# Recognizing a strand edge on an OmpA family protein

This site on an OmpA family protein from Alcanivoracaceae poses a mixed chemical problem. A β-strand offers backbone hydrogen bonds, while the surrounding helices and loops carry acids, arginines and amides. A binder must pair with the strand and repay the cost of stripping water from these polar groups.

Target sequence: MKRMLPIIVLAAAGAAQAQTAYWVDSNNELVRDGYGNCVRTGTWSESQAIAECDPDLVRAETPRAEPAPPPRPAAPAPRLHQVTLASGTTFAVGSATLNDDGKRELDVLVEQLKAPGTNVTAITVEGHTDSTGGEALNQRLSEQRAQSVKDYMVEKGVDAELITTVGHGQSKPIADNNTTQGRAQNRRVEINVDGTVRR

Starting binder, an 80-residue minibinder: QRVTTRTYRERRPDGTPVTIEITYTRFRDSRGRRRLVTVTVTVTVDDEVFIASILFAEDERQRPVTVYDADGRPYRFVLR

Every structure described here, and every gain, loss or tie, is computed rather than measured. Residues belong to the binder unless labelled as the target's.

Initially, the binder's fourth strand pairs through I51, S53 and L55 with target L80 to A86, and through V49 with target V197. Each trial modifies the current lead, the best design so far, beginning with this one.

## Trial 1: G72K+P74V+F77K

G72K+P74V+F77K is predicted to impair binding severely, and no reliable complex emerges. Of these sixth-strand residues, only F77 has a steady contact beforehand, with target I8. Lysine may be a poor substitute for that hydrophobic ring, but the edits cannot be separated.

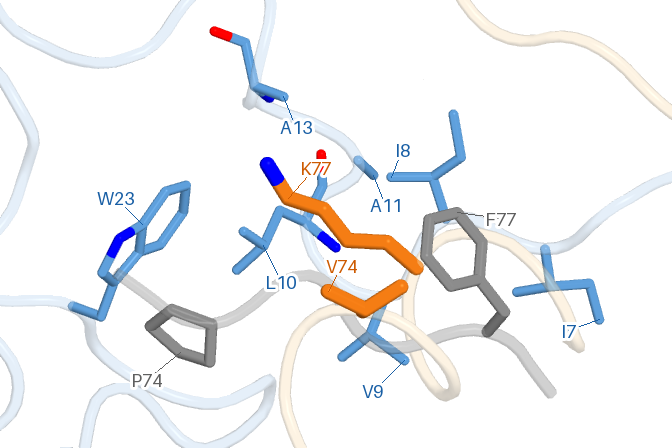
P74V and F77K near target I8, L10 and W23, with old side chains gray, new ones orange and target residues blue. Dashes in these pictures mark polar contacts in a single prediction; the text counts only contacts that most of the models share.

## Trial 2: D47E

D47E is expected to leave affinity about unchanged. The longer loop residue keeps its backbone hydrogen bond with target R199 but loses the salt bridge to target R198, which therefore seems dispensable. The starting design stays.

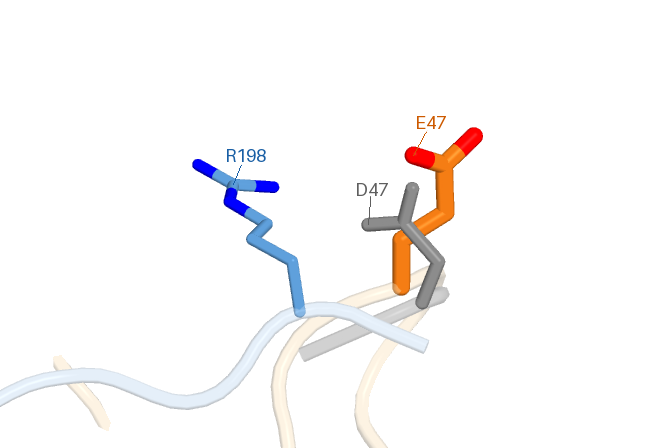
D47E beside target R198.

## Trial 3: F50Y+Q62E+D71P

With F50Y+Q62E+D71P, the design is less likely to bind, by the model. Y50 settles against target R79 and the backbone of E62 bonds to target Q185, while position 71 remains out of contact. However, the binder moves, parting V49 from target V197 and R61 from target Q185. These losses may outweigh the gains.

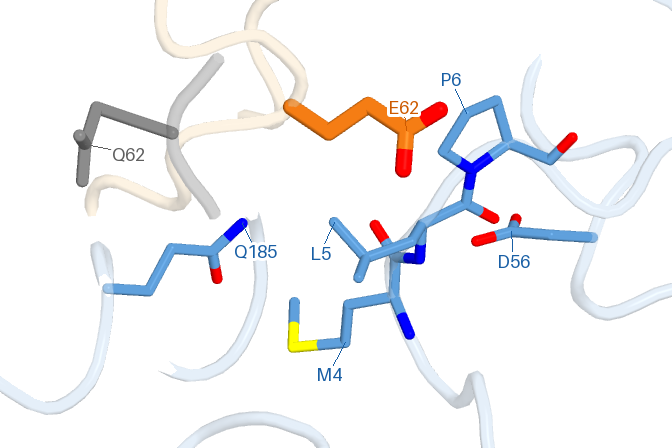
Q62E with target Q185 and D56.

## Trial 4: Q62N+R73H

Q62N+R73H is predicted to weaken binding. Loop residue 62 still only grazes target Q185, and position 73 makes no steady contact either way. The cost may lie elsewhere: V49 again leaves target V197, and D47 loses its salt bridge.

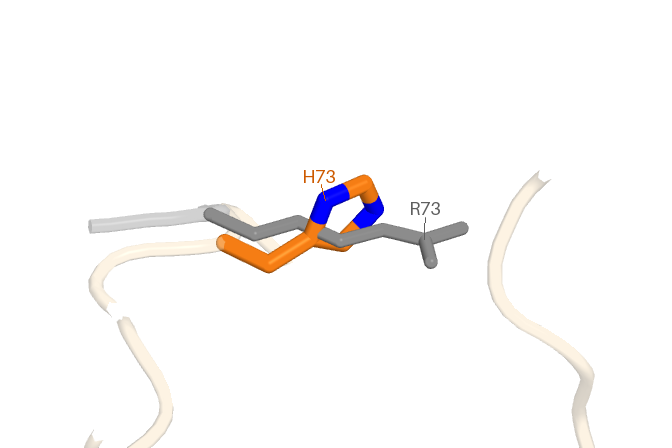
R73H, with no target residue close enough to draw.

## Trial 5: P74I

P74I is expected to enhance affinity, and it becomes the current lead. The binder repositions, but neither residue touches the target steadily, so contacts do not explain the gain. Isoleucine may stabilize the sixth strand, since it favors β-structure and supplies the backbone NH that proline lacks.

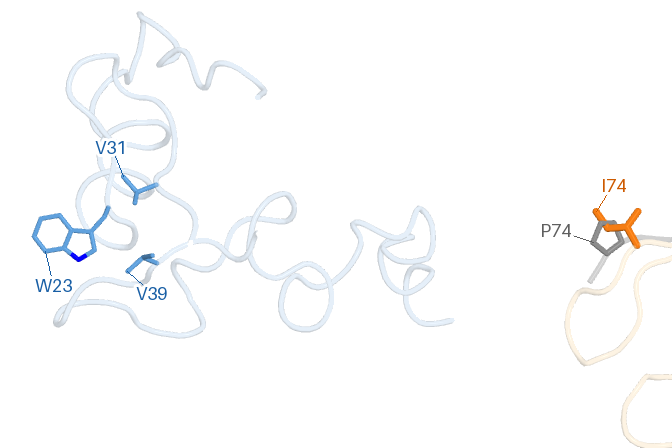
P74I with target W23, V31 and V39.

## Trial 6: F27Y+Q62R

For F27Y+Q62R, binding is predicted to weaken sharply. The second-strand ring at position 27 rests against target R104 before and after, and R62 merely brushes target Q181 and Q185. These small changes do not account for the drop.

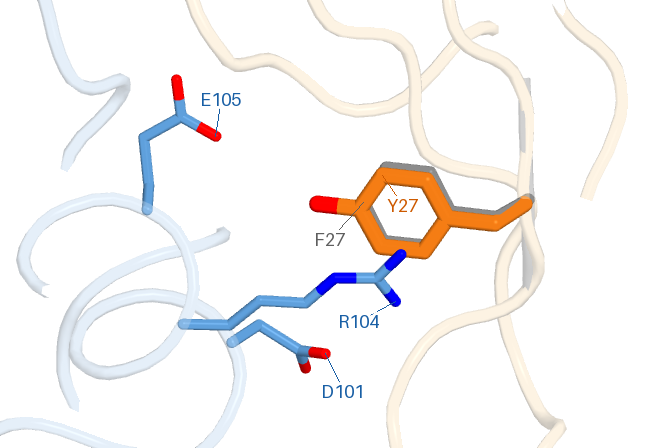
F27Y with target D101, R104 and E105.

## Trial 7: Q62R

Q62R alone makes the design far less likely to bind, by the model, so it could explain the previous result. Its own contact with target Q185 stays marginal, but R61 loses its backbone bond to that residue and R63 leaves target I174. A third consecutive arginine may disturb this loop.

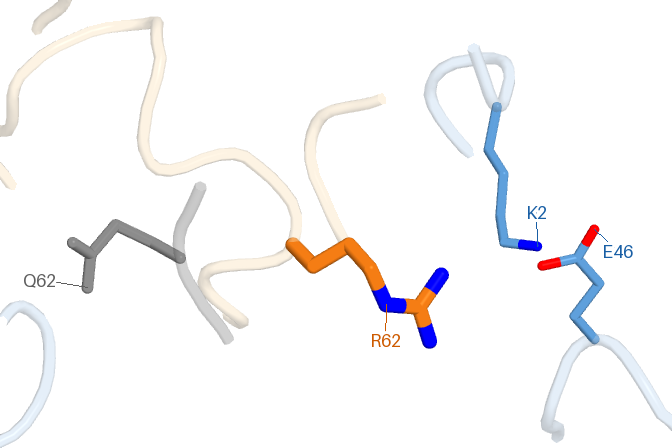
Q62R with target K2 and E46.

## Trial 8: F27Y+R63Q

F27Y+R63Q is predicted to improve binding, and both edits join the current lead. Y27 adds a hydrogen bond to target R104 while still lying against it. Q63 keeps the contact with target I174 and adds hydrogen bonds to its backbone and to target Q185. A neutral amide, both donor and acceptor, plausibly suits this polar patch, though neither edit is tested alone.

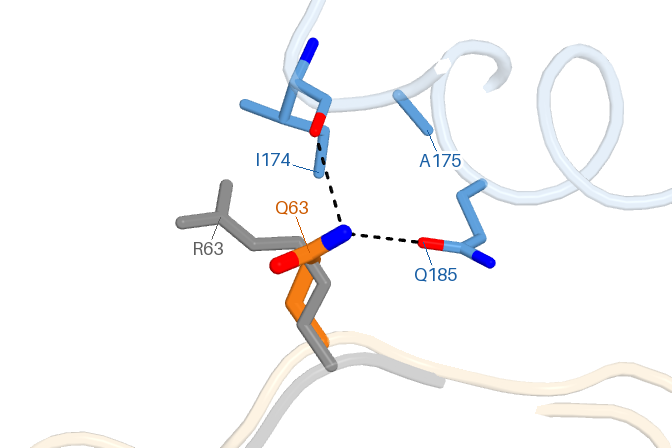
R63Q with target I174, A175 and Q185.

## Trial 9: R6K+A57F+V78R

The combination R6K+A57F+V78R is predicted to strengthen binding, and all three edits are carried forward. Positions 6 and 78 stay out of steady contact. In the fourth strand, where A57 hardly reaches target T89, F57 covers target G88 and T89, and L55 now also meets target T89. Glycine leaves room for a ring, making this a plausible but unproven source of the gain.

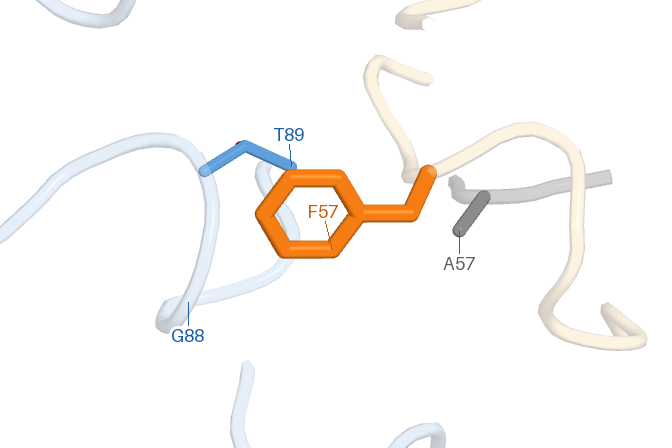
A57F with target G88 and T89.

## Trial 10: Y8F+Y27F+Q62R

Y8F+Y27F+Q62R is expected to reduce affinity. Position 8 has no steady partner, and removing the hydroxyl at position 27 accompanies a looser contact with target R104. R62 now lies against target Q185 and bonds to the backbone of target A184, yet this does not rescue the combination.

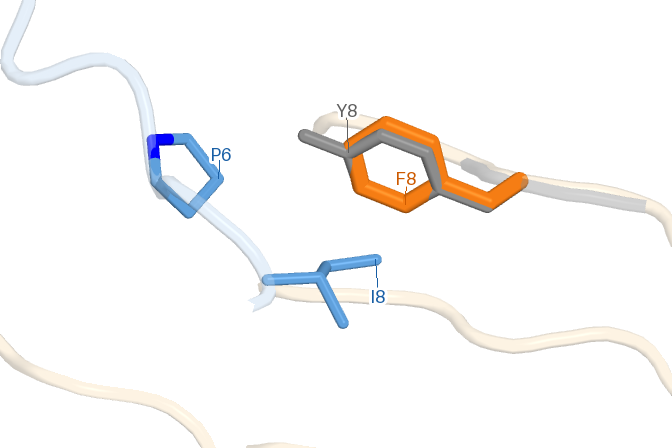
Y8F with target P6 and I8.

## Trial 11: F50V

By the model, F50V leaves the design much less likely to bind, with no dependable placement on the target. F50 only skims target R79 and L80, so its contacts explain little. The ring may instead support the binder's pairing strand in a way that the smaller valine cannot.

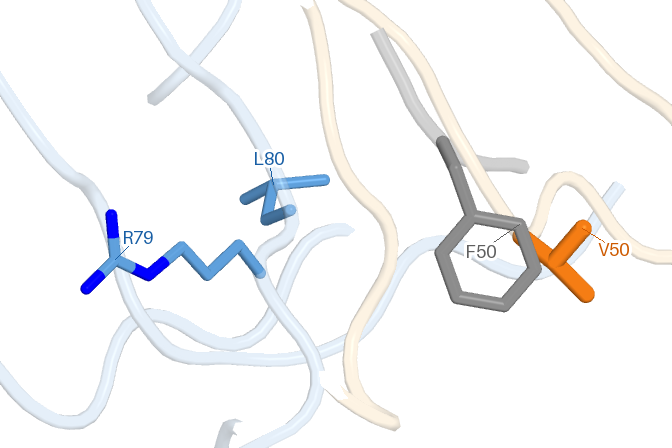
F50V with target R79 and L80.

## Trial 12: S53R+Q63M

S53R+Q63M is predicted to impair binding. R53 preserves serine's backbone pairing, forms a salt bridge with target E105 and reaches target V83, V108 and Q112. M63 touches target Q185 but lacks glutamine's hydrogen bonds. Either that loss or the cost of confining a bulky charge could offset the added contacts.

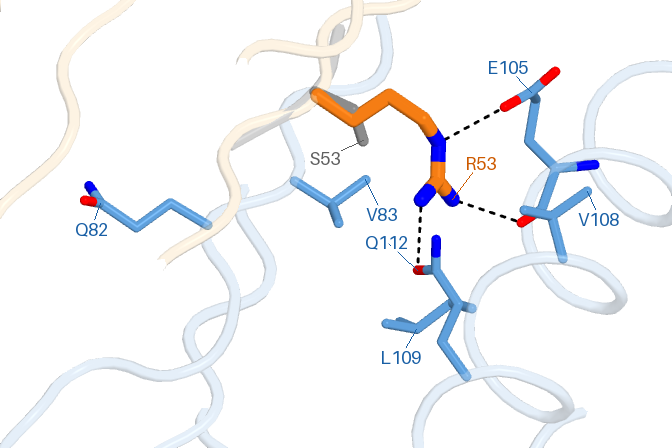
S53R with target V83, E105, V108 and Q112.

## Trial 13: I54M+E60I+D71Y

I54M+E60I+D71Y is expected to reduce affinity greatly, and the complex cannot be placed with confidence. In the current lead, I54 meets target T84, loop residue E60 meets target A184, and D71 has no steady partner. Replacing two acids with bulky, less polar residues may upset the binder's loops, but no single cause is established.

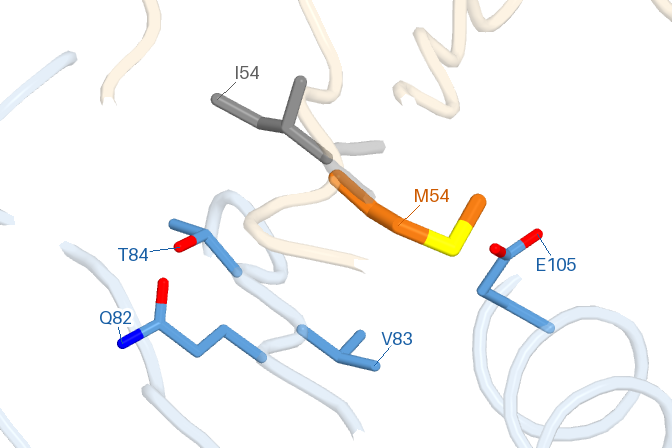
I54M with target Q82, V83 and T84.

## Trial 14: Q1R+L55V+R73Q

Binding is predicted to weaken with Q1R+L55V+R73Q. R1 loses glutamine's hydrogen bond to target R104 and brings a like charge near it. The shorter V55 keeps its strand pairing but no longer reaches target T89, while Q73 just grazes target L10 to A12. Both lost contacts may contribute.

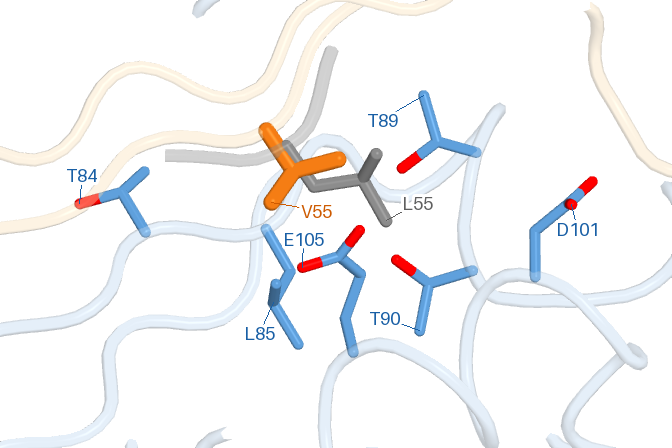
L55V with target L85, T89 and E105.

## Trial 15: I54L

I54L has essentially no predicted effect on binding and is not kept. Leucine lies against target T84 as isoleucine does, suggesting that either branching pattern fits. T38 loses its close fit against target E105 without evident cost.

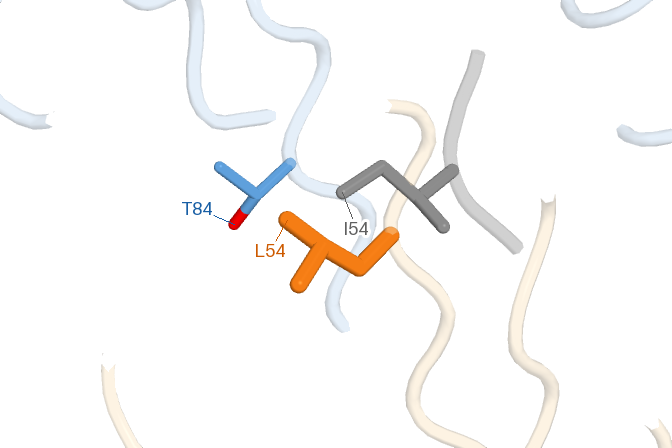
I54L beside target T84.

## Trial 16: Y8R+Q63P

With Y8R+Q63P, the design is about as likely to bind as before, by the model, and the current lead stands. Position 8 remains out of contact. P63 touches target Q185 without glutamine's hydrogen bonds, so those bonds appear replaceable, perhaps because proline stiffens the loop.

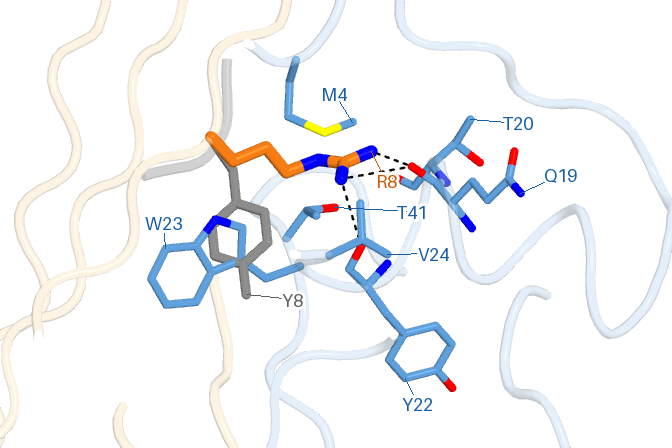
Y8R with target Y22, W23 and V24.

## Trial 17: E10N+E48R+I74V

E10N+E48R+I74V is predicted to impair binding heavily. Positions 10 and 74 have no steady contacts before or after. E48R replaces a salt bridge to target R198 with a like charge, and the neighboring backbone bonds from D47 and V49 to target R199 and V197 vanish. Repulsion may peel this end of the strand away.

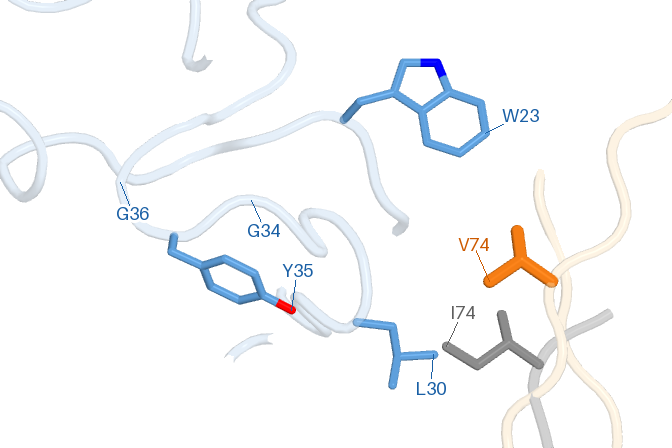
I74V with target W23, L30 and Y35.

## What the target asks of a binder

The best design comes from trial 9. It carries R6K+F27Y+A57F+R63Q+P74I+V78R and is predicted to bind far better than the start, with a confidently modelled interface.

Final binder: QRVTTKTYRERRPDGTPVTIEITYTRYRDSRGRRRLVTVTVTVTVDDEVFIASILFFEDERQQPVTVYDADGRIYRFRLR

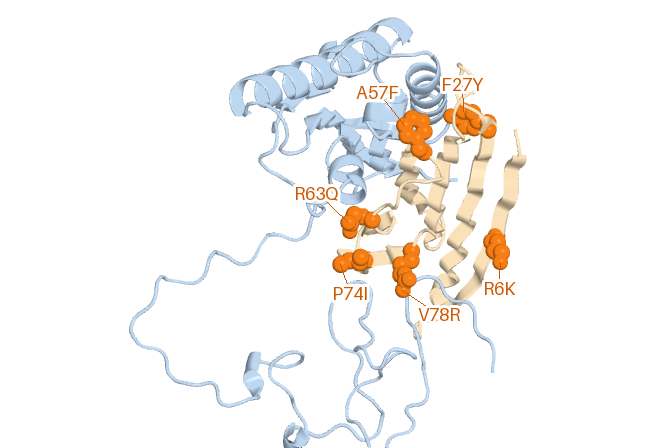
The final complex, with the target pale blue, the binder pale orange and changed side chains as orange spheres.

The predictions favor continuous backbone pairing through D47, V49, I51, S53 and L55, with branched hydrophobic side chains at 49, 51 and 54. Leucine at 55 and phenylalanine at 57 cover the surface around target T89. An aromatic residue at 50 and isoleucine at 74 appear to help indirectly.

Around this core, the favored designs have an acid at 48 facing target R198, Y27 and Q1 beside target R104, and the hydroxyls of S30 and T38 bonded to target D101 and E105. The loop approaching target Q181 and Q185 does best with glutamine at 62 and glutamine or possibly proline at 63.

The predictions most clearly disfavor arginine at 62 and valine at 50. Evidence from combined edits also cautions against positive charge facing target arginines, and against side-chain contacts gained at the expense of strand pairing.